Engineer: The target is the PhoB3 protein from Cytophagales: MMSENYHVLFIDEDVFIRNILRHTLSAEFTITTLPNGIEAMSWLEQGHEPDIIVTELKLPHLDGRELIQLVRGSNLFGHIPILVLSVVDDSATRIDCLDRGADGYINKPFNPMEVRAKIRAILRRTQPSTASLVASY

The starting nanobody is: QWQLVESGGGLVQAGGSLRLSCTASGFTISTSSNGWYRQTAGNEREWVAFINPDGFADYADSVKGRFTISRDNAKNTVYLQMNSLKPEDTAVYYCATEDENIVDDLSWGQGTPVTVSS

In silico complex, binder last:
């Protein structure tokens, strides 16, 4: 089978945010949305392989900082890029997330088109297929 | 039976203001995220604003700074204050809330039309 669009896993407890991002991203990406970190880890452990994880920090049950740490500790999915999209706007939290292995951070309130652009930028650096197919011309 | 009822739409001149209301019956809005969408003829519904149970609100870029969403929990009502209205804001405005039974789905009111004349 031909390769599908890149697959985004998006985690946020708010149904409006999940629906906004699903609408914005679905024309270009395959998107899976989940409401919490426990469902996200369960989904990953079932063998799904997203190309990027986008997560809120404030999540019920298993928060986003813990989620980053668990993903990065895995031999199976520890390499997957992680973008944080969060209401938290202080430098200490941003630094902590990057130190835990996040690849980017966007503060809320957000522009859905900015999120899409950041996803493209991260995938361009980490996924050689998009770079290799661009004509050198 | 639960229900969302929008009101407050109408005809207004550009630069004017309107306040839309969305009153819920049969359920409590304060425990859910609530929002507004709008739709012009021939187009998909466009997100306008939402407010979550904690009071966090966000807005589409096209309305930021002009529209404000708020909630009065005692009246079980969500408001959209629309200032500095433009002809481009002409649409049917729909109230929406989280659907408790269907993941990633919204429950809708019937809509209230807003017309902004130049």
């Amino acid at each position: 089978m031909m390769s599908e669009n890149y697959h985004v896993l998006f985690i946020d407890e708010d149904v409006f945010i999940r629906n906004i991002l699903r609408h914005t991203l679905s024309a270009e990406f395959t998107i899976t949305t989940l409401p919490n970190g426990i469902e996200a880890m369960s989904w990953l452990e079932q063998g799904h392989e997203p190309d990027i994880i986008v997560t809120e920090l404030k999540l019920p049950h298993l928060d986003g900082r813990e989620l980053i740490q668990l993903v990065r500790g895995s031999n199976l999915f520890g390499h997957i890029p992680i973008l944080v999209l969060s209401v938290v706007d202080d430098s200490a939290t941003r630094i902590d997330c990057l130190d835990r292995g996040a690849d980017g951070y966007i503060n809320k309130p957000f522009n859905p088109m900015e999120v899409r652009a950041k996803i493209r930028a991260i995938l361009r650096r980490t996924q050689p297929s998009t770079a290799s197919l661009v004509a050198s011309y | 039976q639960w229900q969302l009822v929008e009101s407050g739409g109408g005809l207004v001149q550009a630069g004017g203001s309107l306040r839309l209301s969305c009153t819920a019956s049969g359920f409590t809005i304060s425990t859910s995220s609530n929002g507004w969408y709008r739709q012009t003829a021939g187009n998909e519904r466009e997100w306008v604003a939402f407010i979550n149970p904690d009071g966090f609100a966000d807005y589409a870029d096209s309305v930021k700074g002009r529209f404000t969403i708020s909630r009065d929990n005692a009246k079980n009502t969500v408001y959209l204050q629309m200032n500095s209205l433009k002809p481009e804001d002409t649409a049917v405005y729909y109230c929406a809330t989280e659907d408790e039974n269907i993941v990633d789905d919204l429950s809708w009111g019937q809509g209230t039309p807003v017309t902004v004349s130049s």

Analyst: All structures and binding outcomes here are computed predictions, not measurements.

Engineer: What does D104L do in the binder's CDR3?

Analyst: It is predicted to weaken binding greatly. D104 forms salt bridges with target R18 and R22 and hydrogen bonds to T33 and, through its backbone, N19. Leucine cannot pair with the arginines, which may be why the variant has no reliable pose.

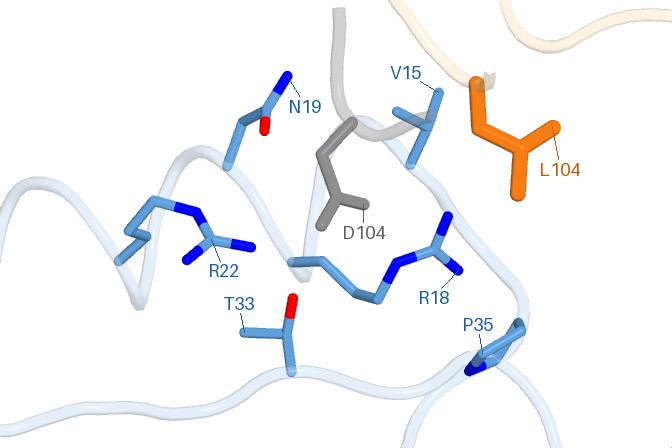
D104L overlaid on the earlier pose, with the old side chain gray, the new one orange and target residues, including R18, R22 and T33, blue. Each close-up shows one of several predicted models, with close polar atoms joined by dashes; a bond that most other predictions lack is treated as absent in the text.

Engineer: And N34M in CDR1?

Analyst: That is a better predicted binder and becomes the working design. Both side chains only graze target F16, so direct contact doesn't explain the gain. Binder E98 acquires a salt bridge with target R18, suggesting an indirect effect.

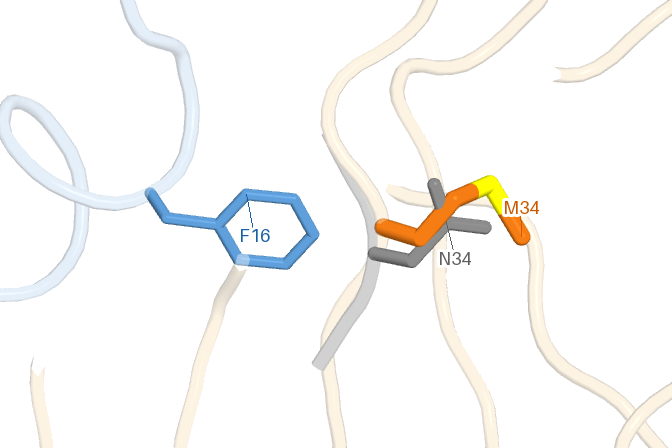
N34M beside target F16.

Engineer: How does S33K/D104W fare?

Analyst: It is far inferior by the score. In CDR1, S33 hydrogen bonds to target D14 and rests against F16. With a long lysine there and the acid gone from 104, no dependable pose emerges. Either substitution could be responsible.

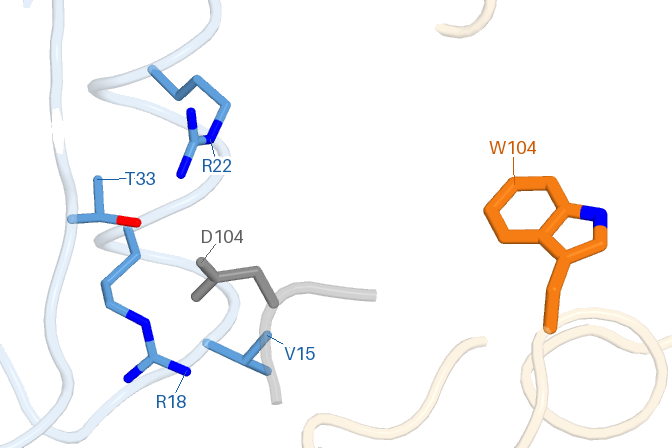
D104W placed on the earlier pose, near target V15, R18, R22 and T33.

Engineer: What about F50S/E98M?

Analyst: Predicted binding weakens sharply. In CDR2, F50 covers target D14, F16, I17 and I20, while E98 in CDR3 touches target V15 and pairs with R18. The variant gives up both a ring and a charge and cannot be placed reliably, so their effects can't be separated.

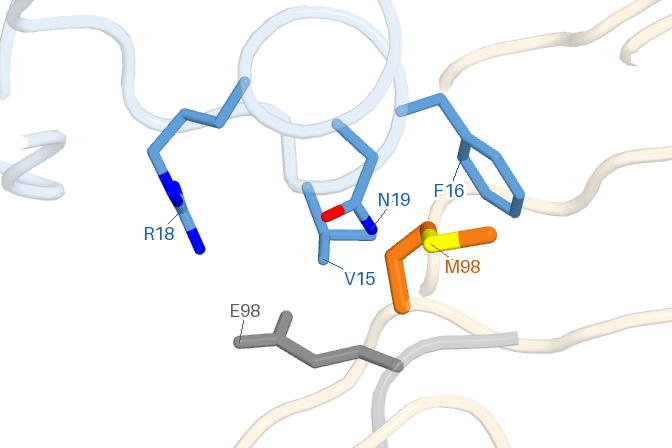
E98M superimposed on the earlier pose, with target V15, F16, R18 and N19.

Engineer: Suppose the substitution is F50W alone.

Analyst: It makes a poorer predicted binder. Tryptophan adds a hydrogen bond to target D14 but loses I20. Elsewhere, binder D58 gains a hydrogen bond to the target's F110 backbone, and binder E98 loses its salt bridge. The larger ring may fit this mostly hydrophobic patch less well.

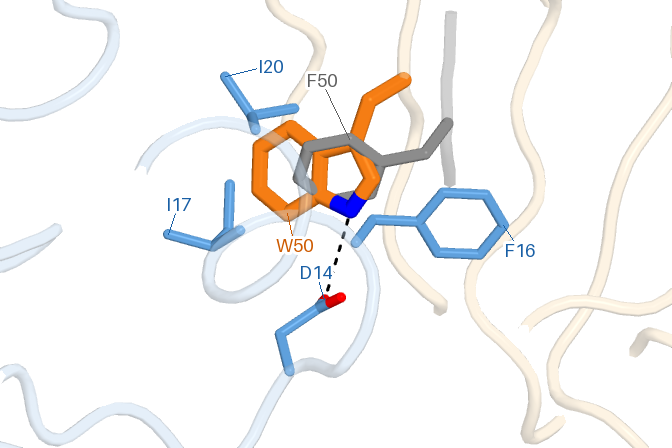
F50W among target D14, F16, I17 and I20.

Engineer: What happens with M34W?

Analyst: It is predicted to weaken binding considerably. Tryptophan only skims target F16, as methionine does, and binder E98's bridge to target R18 disappears. The bulky ring may disturb neighboring binder residues, though the contacts don't establish that.

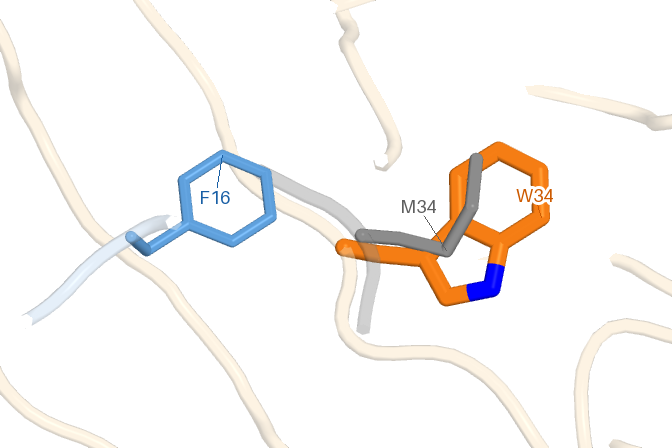
M34W next to target F16.

Engineer: And D104K?

Analyst: That is a far poorer predicted binder, with no trustworthy pose. Lysine puts positive charge where aspartate pairs with target R18 and R22. Repulsion is plausible, but neutral leucine also fares badly, so losing the acid may be enough.

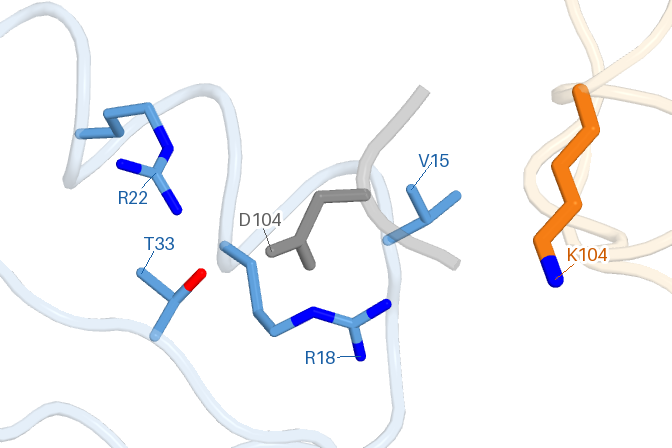
D104K overlaid on the earlier pose, near target V15, R18, R22 and T33.

Engineer: How about D58M in CDR2?

Analyst: It is predicted to strengthen binding and joins N34M in the working design. Aspartate has only glancing contact with target P109 and F110 in the N34M design, whereas methionine settles against both. A longer, uncharged side chain seems to suit these nonpolar loop residues.

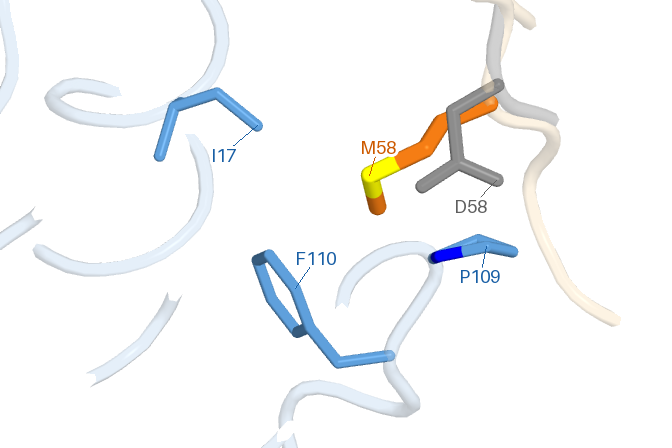
D58M with target I17, P109 and F110.

Engineer: What does E98D change?

Analyst: Predicted binding is about the same, so E98 stays. The shorter acid still touches target V15 but no longer pairs with R18. That bridge therefore looks dispensable, and its loss alone probably doesn't explain the F50W and M34W results.

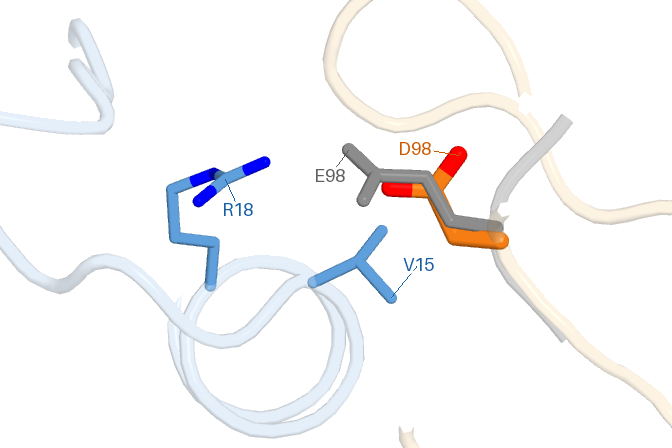
E98D beside target V15 and R18.

Engineer: What comes of E100R/D105G in CDR3?

Analyst: The pair is superior by the score, and both enter the working design. The contacts don't explain it: position 100 has no lasting target contact and 105 just brushes target V15, before and after. Altered charge or loop flexibility might help, but neither substitution can be credited alone.

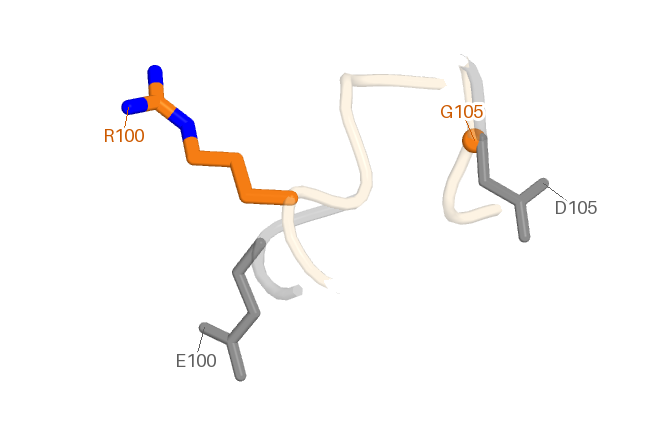
E100R/D105G, with no target residue near enough to draw.

Engineer: And F56N/G105L?

Analyst: It gives a much poorer predicted binder. In CDR2, F56 lies against target V87, K108 and P109, and asparagine maintains none of those contacts. Binder M58 also loses target P109, and leucine at 105 loses glycine's faint touch on target V15. The missing ring is a plausible cause, though this trial doesn't isolate it.

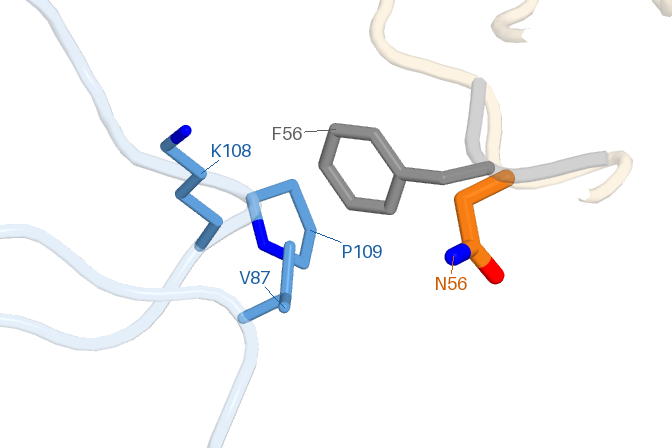
F56N near target V87, K108 and P109.

Engineer: How does L106F in CDR3 compare?

Analyst: It is roughly level by the score, and L106 is kept. Phenylalanine preserves leucine's contacts with target V15 and F16 and also reaches N19. Either hydrophobic side chain appears adequate on this helix.

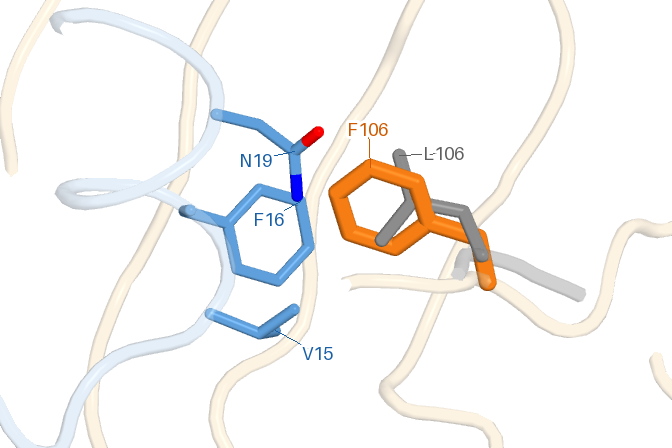
L106F with target V15, F16 and N19.

Engineer: What about G105R/L106D?

Analyst: Binding is predicted to be much weaker. Neither new residue keeps a stable target contact, and the binder adopts a different pose. Aspartate is probably a poor partner for hydrophobic target V15 and F16, although replacing the glycine may also matter.

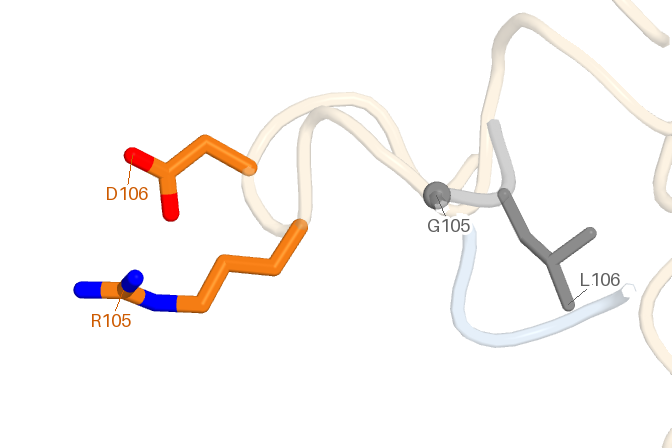
G105R/L106D with the old binder overlaid on the new pose and no target residue close enough to draw.

Engineer: What is the effect of F56K/E98D?

Analyst: By the score, it is greatly inferior. Lysine loses the ring's contacts with target V87, K108 and P109, while binder D98 keeps target V15 but not the R18 bridge. Since E98D alone changes little in an earlier working design, F56K is the likelier cause, perhaps aggravated by the like charge of target K108.

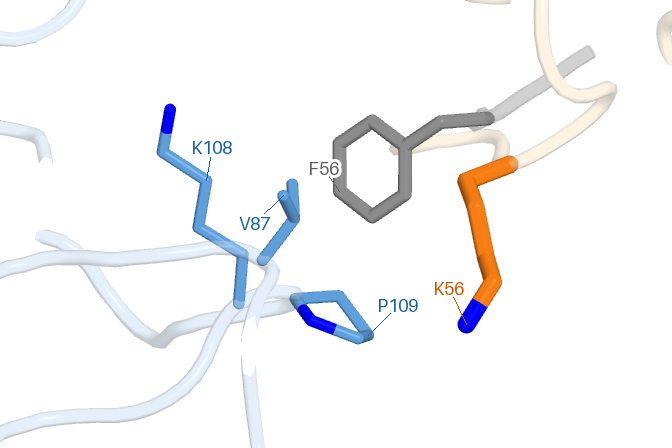
F56K beside target V87, K108 and P109.

Engineer: And M58Q?

Analyst: Predicted binding hardly moves, so M58 remains. Glutamine also lies against target P109 and F110 and adds a hydrogen bond to the F110 backbone. Their shared reach along this loop may matter more than that bond.

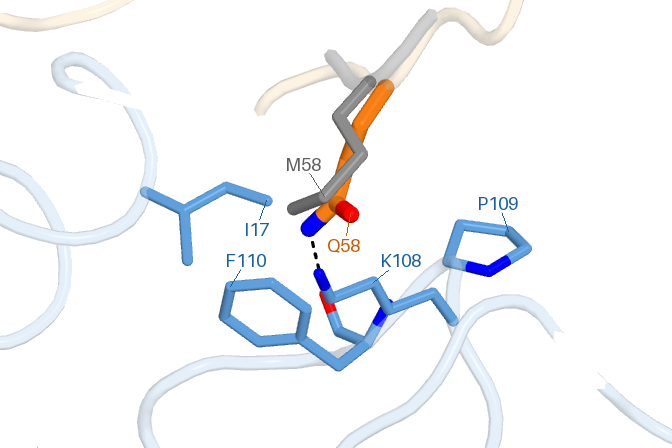
M58Q with target I17, K108, P109 and F110.

Engineer: How does D104P/G105A do?

Analyst: It is a far poorer predicted binder, without a reliable pose. Proline removes the acid that engages target R18, R22 and T33, and constrains a backbone that hydrogen bonds to target N19. This agrees with the other trials at 104, though alanine may contribute.

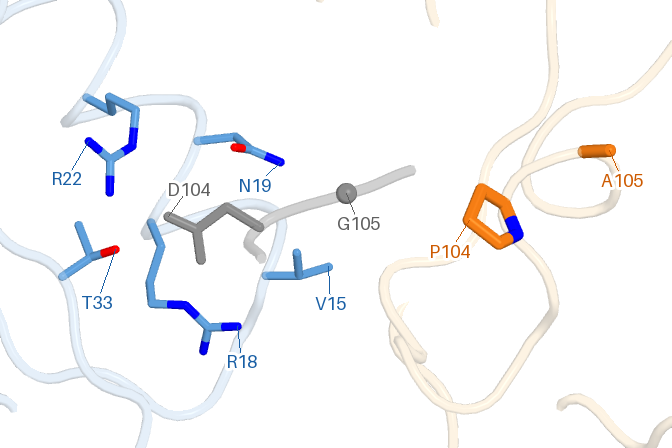
D104P/G105A placed on the earlier pose, with target V15, R18, N19, R22 and T33.

Engineer: What about F50Y/M58Y?

Analyst: Together they are predicted to weaken binding substantially. Both positions keep their contacts, while binder Y50 adds a hydrogen bond to target D14 and binder Y58 reaches target I17. However, CDR3 loses the E98 bridge to target R18 and the D104 hydrogen bond to target T33. Added bulk may shift the binder, but neither tyrosine can be singled out.

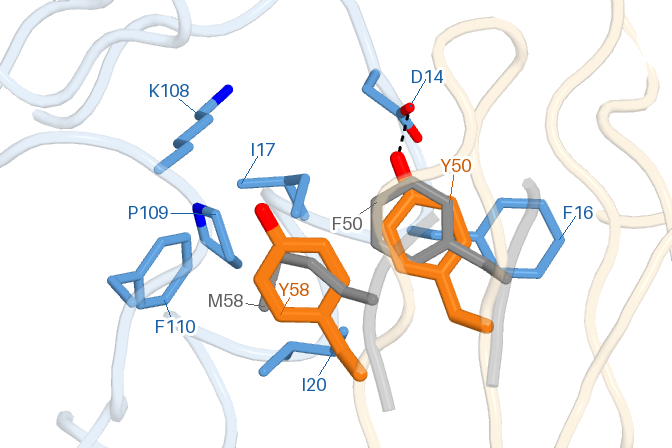
F50Y/M58Y among target residues including D14, F16, I17, I20, P109 and F110.

Engineer: Which design ranks highest overall?

Analyst: The one carrying N34M/D58M/E100R/D105G, a far better predicted binder than the start, with a confidently modeled interface: QWQLVESGGGLVQAGGSLRLSCTASGFTISTSSMGWYRQTAGNEREWVAFINPDGFAMYADSVKGRFTISRDNAKNTVYLQMNSLKPEDTAVYYCATEDRNIVDGLSWGQGTPVTVSS

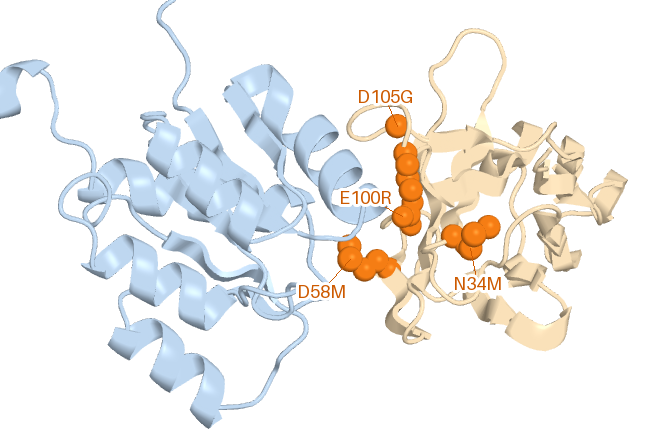
The final complex, with the target pale blue, the binder pale orange and side chains that differ from the start as orange spheres.

Engineer: So what does this target want from a binder?

Analyst: The predictions favor aspartate at binder position 104, facing target R18 and R22, together with well-fitted hydrophobic contacts. That means phenylalanine at 50 over target F16, I17 and I20, phenylalanine at 56 against target V87, K108 and P109, and leucine or phenylalanine at 106 on target V15 and F16.

They also favor methionine or glutamine at 58, methionine at 34, and binder R100 with G105, while either acid serves at 98. Binder S33, Y37, W47, D61 and A96 complete the interface, but no trial isolates them.

They disfavor replacing the acid at 104 or putting tryptophan at 34 or 50. Paired substitutions also argue against trading the hydrophobic residues at 50, 56 or 106 for polar ones, and against tyrosines at both 50 and 58. An added hydrogen bond is no guarantee of stronger predicted binding.